The target is a MarR family DNA-binding transcriptional regulator from Bacillota.

Target sequence: MKADNTISKISRIKEYTNKLIVEELINRGYNGLAPSHGDIIAALLKKGEMTKTEISNSICRDRSTVTVLVRKLNELGYLSTRTNEEDSRYSMVFLTEKGKELKEDFIEISEKLYSIQYIGMTEEQIKSFKDGLEMVYDNFKKNNL

Starting minibinder: SNEAIKNFLEELKEYLEENPEEITEQMLDDALEIYSAIEDMADGGEDEEDIAEMLGLIMDIMDIIAEALAAKRKAQQ

Modelled complex:
Amino acid sequence: MKADNTISKISRIKEYTNKLIVEELINRGYNGLAPSHGDIIAALLKKGEMTKTEISNSICRDRSTVTVLVRKLNELGYLSTRTNEEDSRYSMVFLTEKGKELKEDFIEISEKLYSIQYIGMTEEQIKSFKDGLEMVYDNFKKNNL
Amino acid sequence: SNEAIKNFLEELKEYLEENPEEITEQMLDDALEIYSAIEDMADGGEDEEDIAEMLGLIMDIMDIIAEALAAKRKAQQ
Repeated sequence: MKADNTISKISRIKEYTNKLIVEELINRGYNGLAPSHGDIIAALLKKGEMTKTEISNSICRDRSTVTVLVRKLNELGYLSTRTNEEDSRYSMVFLTEKGKELKEDFIEISEKLYSIQYIGMTEEQIKSFKDGLEMVYDNFKKNNL
Repeated sequence: SNEAIKNFLEELKEYLEENPEEITEQMLDDALEIYSAIEDMADGGEDEEDIAEMLGLIMDIMDIIAEALAAKRKAQQ
């Protein structure tokens, strides 16, 4: 059998990415934001309003995790919710004006990550990598591991 | 246990608040690992209130670390 360090590399990539994001946020004067908070803000900047279920799917976290993260972002003033009293599953999460002001910084951080992550890769290679990663992710989800 | 984790995080937070000069770049890395572990516990179906408390504590710790590191970097300019 062939030794494979793919999962170890994925874990290290996550660690490097998290550190870069937090250091960029600190350098730009933002405190209290973790990488997963950034993922939610980025999703809302792109899509506008989202349910917690849509956020859960977008950032690959359980809805209960999203609830905790959204509560903190609300406390910090970056987002708010619009309640659906008939069914709370359809309550919408959206950025406040304070949250929207992060857009340019998030674009710059994203561009910095992209410039490092894909150095030396063609657009075709990037697409193949993303497609392969999605397939691996789906394999683990389907097997309930 | 979740109570043991909360107590550890509370004690760590207090220690760093009282001793910011002891804060290092390695501690930010360590705090991020703890943060990721707590998020993974949330995905595993742990009690939401316990998770919220633990995440709140580790994020407070990260803020303390970030402020101390920013002060050290400014002093080196």

All structures here were modeled, and every effect on binding is a prediction drawn from them, not a measurement.

The first step paired Asp29Ser with Ala70Ile, and the predicted effect on binding was favorable. The starting binder had no reliable pose on the target. Now Ile70, in the binder's third helix, packed against the target's Ile26 and Asn27, while Ser29, in the second helix, grazed the target's Glu15. A larger hydrophobic side chain plausibly suited Ile26, and removing an acid may have eased repulsion from Glu15, but the two contributions could not be separated. This became the working design.

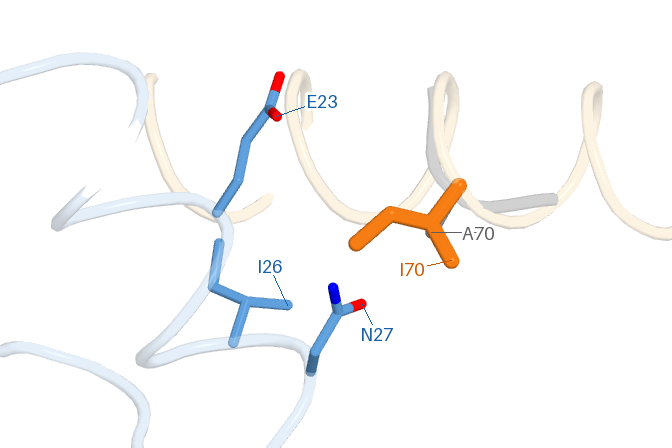
Ala70Ile near the target's Glu23, Ile26 and Asn27, with the old binder laid onto the new pose (old side chain gray, new one orange, target residues blue). Each close-up shows one of several predicted models, with close polar atoms joined by dashes; the text follows the consensus of the predictions, so the two can differ.

With Glu33Arg, the binder was predicted to outperform the working design. Glu33, in the second helix, had sat close to another negative charge, the target's Glu15. Arginine turned that repulsion into a salt bridge, apparently worth more than the cost of lying near the target's positive Arg12. The mutation was kept.

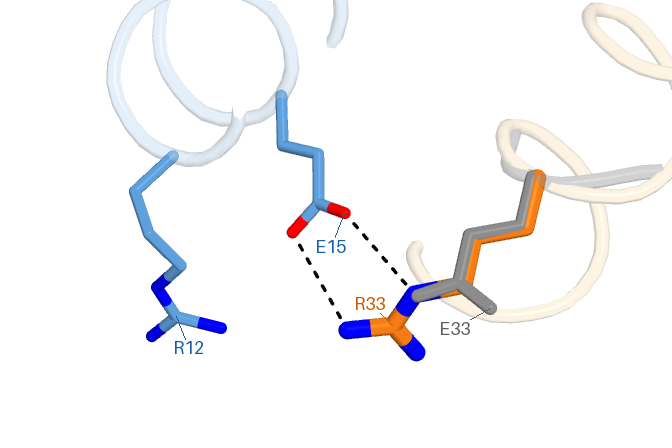
Glu33Arg with the target's Arg12 and Glu15.

Next to the working design, the Met62Gln variant was predicted to bind far worse. Neither side chain at this third-helix position touched the target consistently, and the binder's Glu48 even gained packing on the target's Ser64, so the contacts did not explain the loss. The methionine stayed.

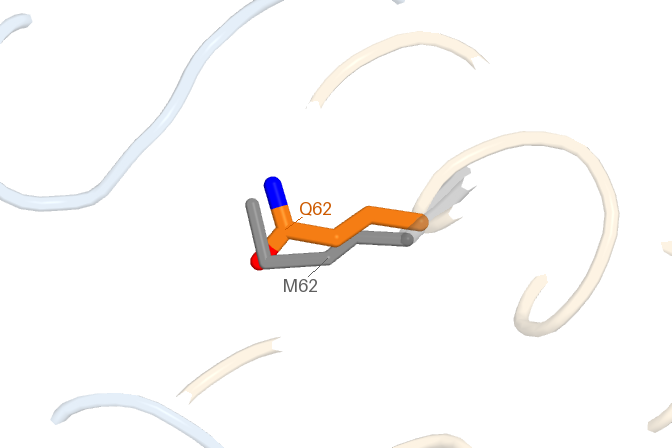
Met62Gln, with no target residue close enough to be drawn.

Glu48Tyr came with a predicted loss of affinity. Glu48, early in the third helix, had only brushed the target's Ser64, Thr67, Val68 and Arg71. Tyrosine packed against Ser64 and Val68, but it also removed a negative charge near Arg71, which may have mattered more. It was dropped.

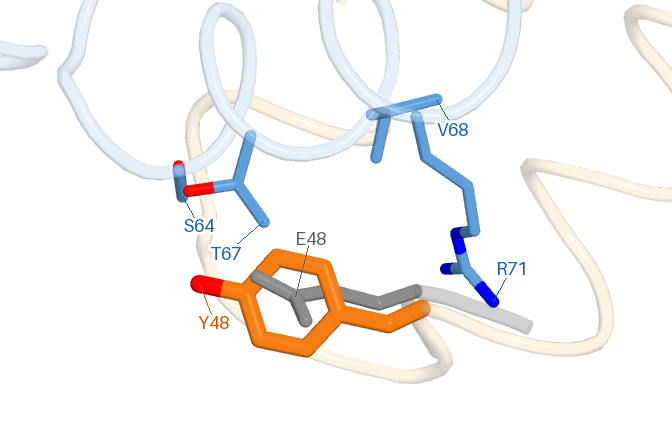
Glu48Tyr with the target's Ser64, Thr67, Val68 and Arg71.

After Glu25Phe and Leu28Lys, the binder was expected to hold on much more loosely. In the second helix, Glu25 had formed a salt bridge with the target's Lys19, despite lying near its Glu23, and Leu28 had packed against both. With the pair replaced, the model no longer found a reliable pose. Trading an acid for a neutral ring and adding a positive charge beside Lys19 could both have hurt, and neither mutation was kept.

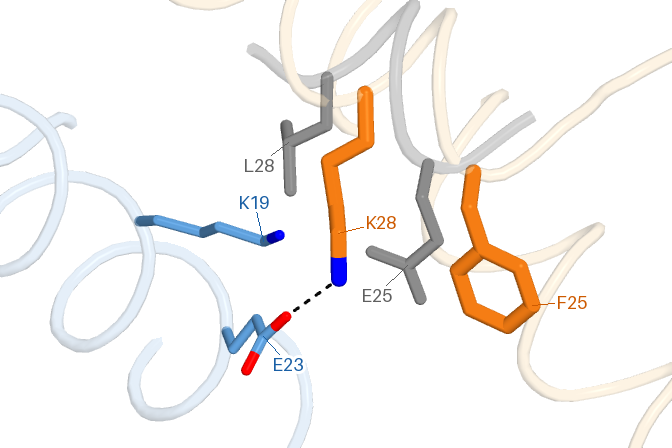
Glu25Phe and Leu28Lys with the target's Lys19 and Glu23.

Leu32Val together with Ala66Arg was expected to weaken binding. In the second helix, Leu32 had packed on the target's Asn18 and Lys19, whereas valine met Asn18 and Val22. In the third, Arg66 kept alanine's contact with the target's Ile26 and added a hydrogen bond to the backbone of its Leu33.

Other contacts shifted too. The binder's Ser36 and Asp40 picked up the target's Lys14, and its Glu48 packed on Ser64. But its Glu25 and Leu28 let go of Lys19, and its Ala42 lost a backbone hydrogen bond to Ser64. The new contacts apparently did not make up for the old ones, and the pair was discarded.

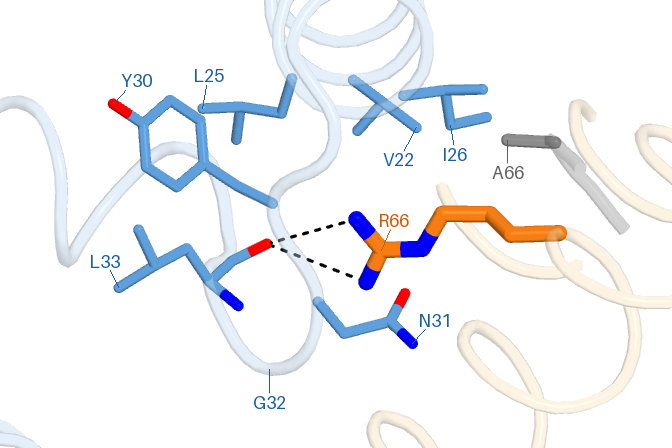
Ala66Arg with target residues including Val22, Ile26 and Leu33.

For Met59Lys, the predicted effect was strongly unfavorable. Met59, in the third helix, had packed on Gly32 and Ala34 in a target loop, and on the target's His37 and Lys72. Lysine packed along Gly32, Leu33 and Ala34 and hydrogen-bonded to the Leu33 backbone, but the binder's Asp63 lost contact with the target's Asn31, as did its Ala66 with Ile26. A long, positively charged side chain may have been hard to accommodate so near Lys72. The working design was unchanged.

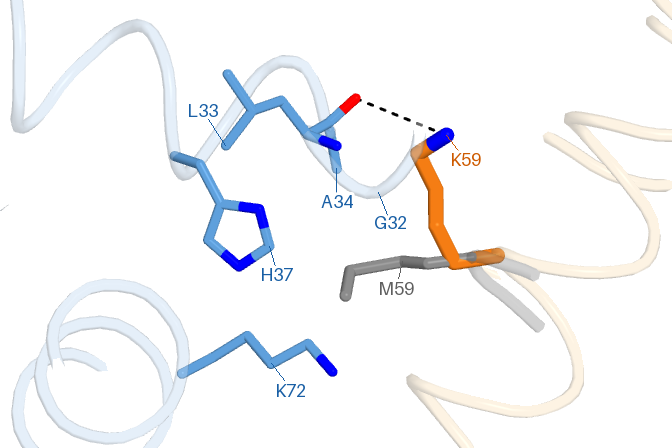
Met59Lys with the target's Gly32, Leu33, Ala34, His37 and Lys72.

With Glu25Tyr, the binder was predicted to underperform the working design. Tyrosine packed on the target's Lys19 but could not replace glutamate's salt bridge to it. Farther off, the binder's Glu49 lost its salt bridge to the target's Arg71. Although the binder's Gly44 gained a backbone hydrogen bond to the target's Asp62 and some like-charge contacts eased, the lost charge pairs seemed to count for more. Glu25 stayed.

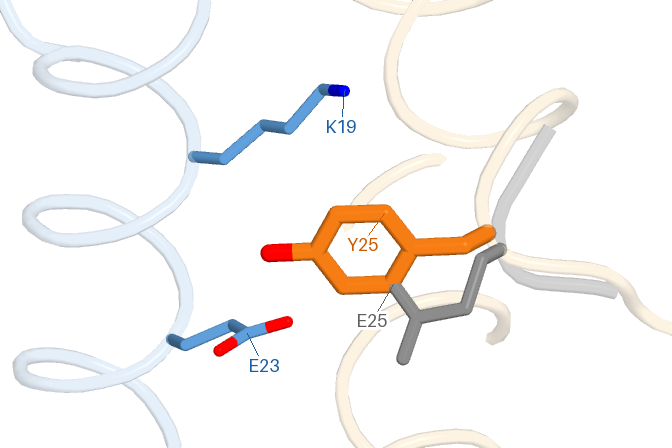
Glu25Tyr with the target's Lys19 and Glu23.

Compared with the working design, a variant carrying Asp40Trp and Ala52Trp was predicted to bind far worse. Asp40, in the second helix, had formed a salt bridge with the target's Arg61, which tryptophan only skimmed. In the third helix, Trp52 packed on the target's Val68, Arg71, Lys72 and Glu75, where alanine had made only faint contact, and the binder's Ile51 gained packing on Val68. The lost salt bridge or the added bulk could have been responsible. Both mutations were set aside.

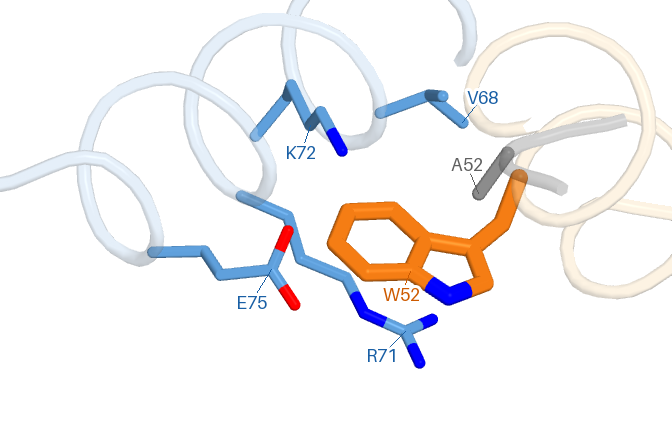
Ala52Trp with the target's Val68, Arg71, Lys72 and Glu75.

Glu25Pro and Glu49Met brought a large predicted loss of affinity. The two glutamates had formed salt bridges with the target's Lys19 and Arg71, respectively, and neither replacement kept a steady contact. The binder's Leu28 and Leu32 shifted toward the target's Val22, giving up Lys19 and Asn18, and its Ala42 lost the hydrogen bond to Ser64. Proline lacks the backbone NH that a helix relies on, which may have compounded the loss of the charges. The pair was not kept.

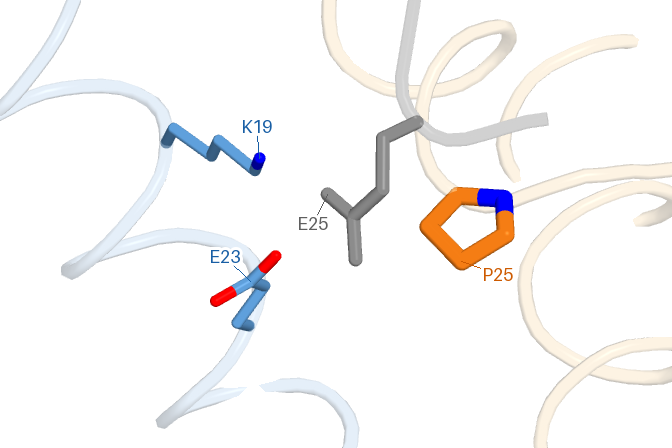
Glu25Pro with the target's Lys19 and Glu23.

After Met59Thr, the binder was expected to bind much more tightly. Threonine gave up methionine's reach to the target's His37 and Lys72 and packed against the loop at Gly32, Leu33 and Ala34. The binder's Asp63 lost its packing on Asn31, but the second helix gained: Arg33 packed on the target's Glu15, and Tyr35 packed on the target's Pro35 and hydrogen-bonded to the backbone of its Ser36.

Lysine had touched the same three loop residues, so those contacts alone were not the explanation. More likely, a short, uncharged side chain let the binder settle more snugly. This became the working design.

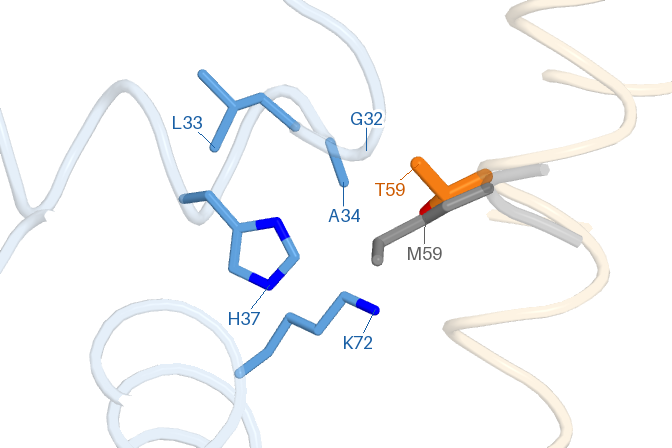
Met59Thr with the target's Gly32, Leu33, Ala34, His37 and Lys72.

Glu49Asp combined with Met62Gln was expected to weaken binding greatly. Glu49 had been only lightly touching the target's Arg71, and aspartate formed a salt bridge with it. Met62, however, now packed on the target's Val22, and glutamine lost that contact, merely brushing Ala34. The binder's Tyr35 also lost its hold on the target's Pro35 and Ser36, and its Ala42 lost a backbone hydrogen bond to Thr65. Neither mutation was carried forward.

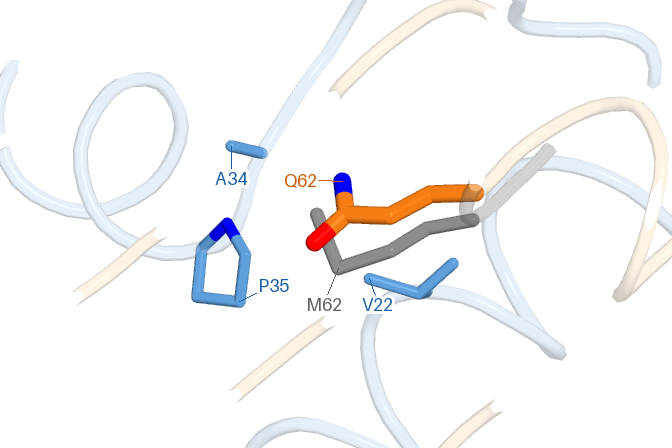
Met62Gln with the target's Val22, Ala34 and Pro35.

For Ile51Val with Met62Gln, the predicted effect was strongly unfavorable. Valine packed on the target's Val68 just as isoleucine had, while Gln62 only grazed Val22, Ala34 and Pro35. The binder's Leu32 and Glu39 gained packing on the target's Pro35 and Thr65, but the contacts that its Arg33 and Tyr35 had recently gained disappeared. The valine's own effect could not be isolated, and the pair was dropped.

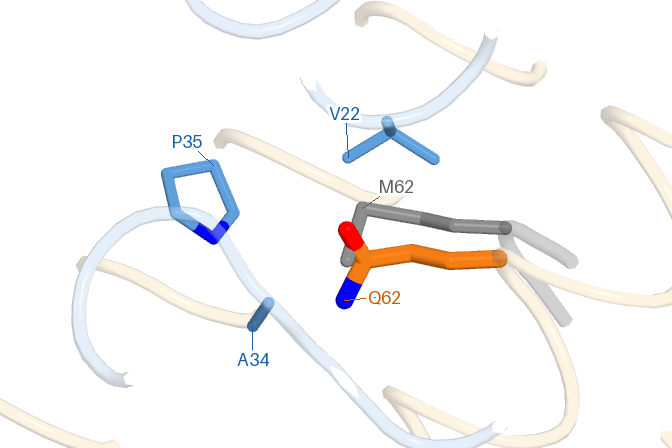
Met62Gln near the target's Val22, Ala34 and Pro35.

With Met62Gln and Glu67Lys, the binder was predicted to fall far short of the working design. Lys67, in the third helix, kept glutamate's packing on the target's Ile26 and added a hydrogen bond to its Asn31. Gln62 again made only faint contact with Val22, and the binder's Tyr35 and Ala42 lost their hydrogen bonds to the target's Ser36 and Thr65. Any benefit from lysine did not rescue the pair, so both were discarded.

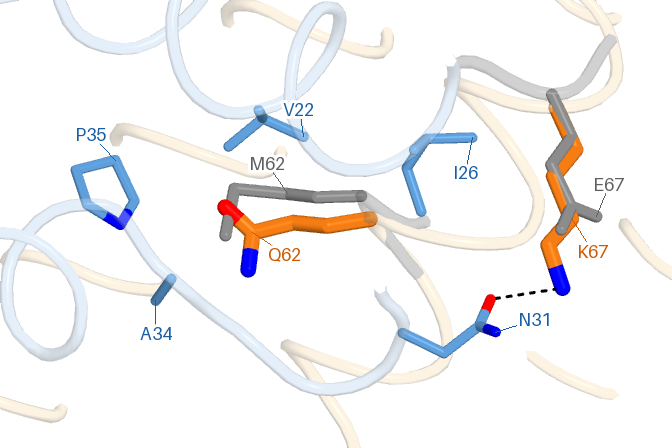
Met62Gln and Glu67Lys with the target's Val22, Ile26, Asn31, Ala34 and Pro35.

Next to the working design, the variant with Glu49Asp alone was predicted to bind about equally well. Aspartate again turned a light touch on the target's Arg71 into a salt bridge. Such pairs can add little when they must compete with water, which may be why this one made no clear difference. Glu49 was retained.

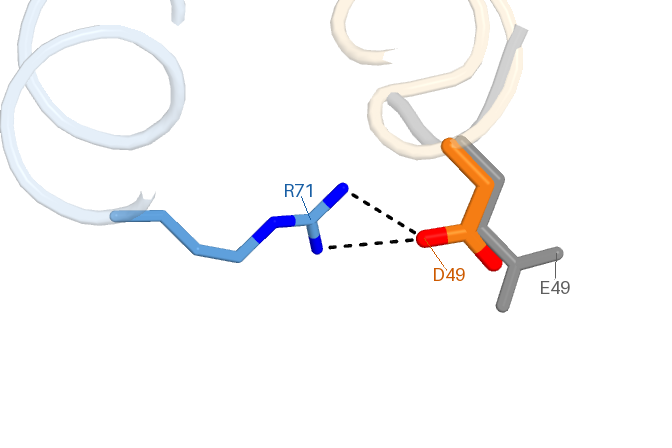
Glu49Asp with the target's Arg71.

Met62Gln on its own, now in the Thr59 background, gave a large predicted loss of affinity. Methionine's packing on the target's Val22 gave way to glancing contacts with Val22, Leu33 and Ala34. The binder's Asp63 regained Asn31, but its Arg33 lost packing on Glu15 and its Tyr35 let go of Pro35 and Ser36.

This mutation was therefore enough to account for the losses in the three pairs that contained it. Since it had also hurt when Met62 made no steady target contact, methionine may have supported the binder's own helix packing as well as the interface. It stayed.

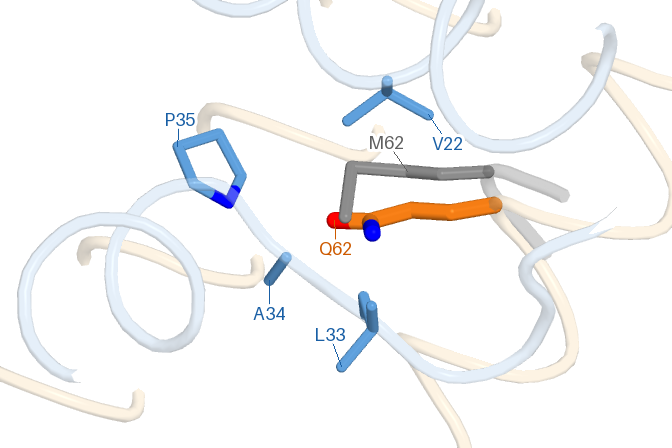
Met62Gln with the target's Val22, Leu33, Ala34 and Pro35.

After Leu32Trp, the binder was expected to bind much more loosely. Leucine had packed on the target's Glu15, Asn18 and Lys19, while tryptophan met Lys14, Glu15 and Asn18. The binder's Glu25 lost its salt bridge to Lys19, and its Arg33 and Tyr35 lost packing on Glu15 and Pro35. The large ring probably disturbed how the second helix sat, and it was dropped. As with valine earlier, replacing leucine coincided with losing hold of Lys19.

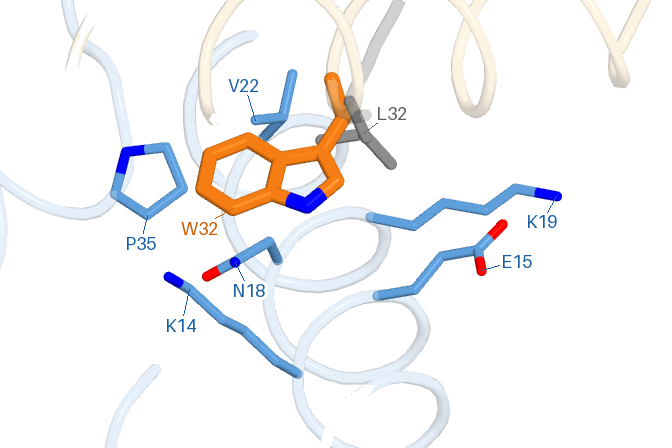
Leu32Trp with target residues including Lys14, Glu15, Asn18 and Lys19.

The best design overall carried Asp29Ser, Glu33Arg, Met59Thr and Ala70Ile. It had a confidently modeled interface and was predicted to bind far better than the starting binder.

Final sequence: SNEAIKNFLEELKEYLEENPEEITEQMLSDALRIYSAIEDMADGGEDEEDIAEMLGLITDIMDIIAEALIAKRKAQQ

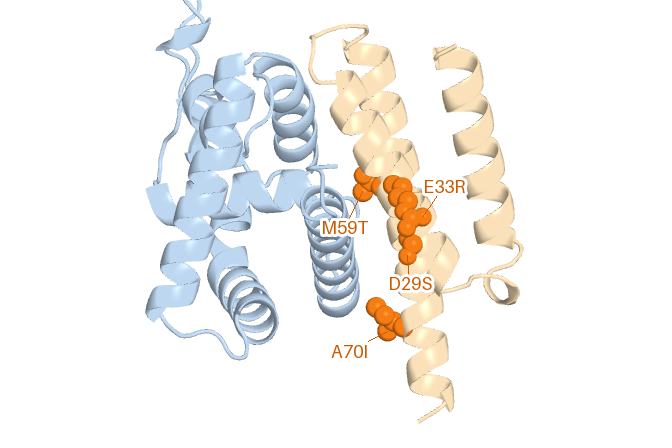
The final complex, with the target in pale blue, the binder in pale orange and the side chains that differ from the start as orange spheres.

The predictions favor a binder that meets this target with two helices and the loop between them. Along the second helix, they favor complementary charges: an acid at binder position 25 for the target's Lys19, arginine at 33 for Glu15, and acids at 39 and 40 for Arg61. Leucines at 28 and 32 packed around Lys19, and Tyr35 engaged the target's Pro35 and Ser36. The binder's Ala42, Asp43 and Gly45 added hydrogen bonds to the target's Asp62, Ser64 and Thr65, though these positions were never varied.

Along the third helix, the predictions favor an acid at binder position 48 near the target's Arg71, a short, uncharged threonine at 59 against the Gly32 to Ala34 loop, and methionine at 62 against Val22. The binder's Ala66 and Ile70 supplied nonpolar packing on Ile26. They argue against lysine at 59, glutamine at 62, tryptophan at 32, and swapping the acids at 25 and 48 for aromatic rings, even where the replacement offers new contacts of its own.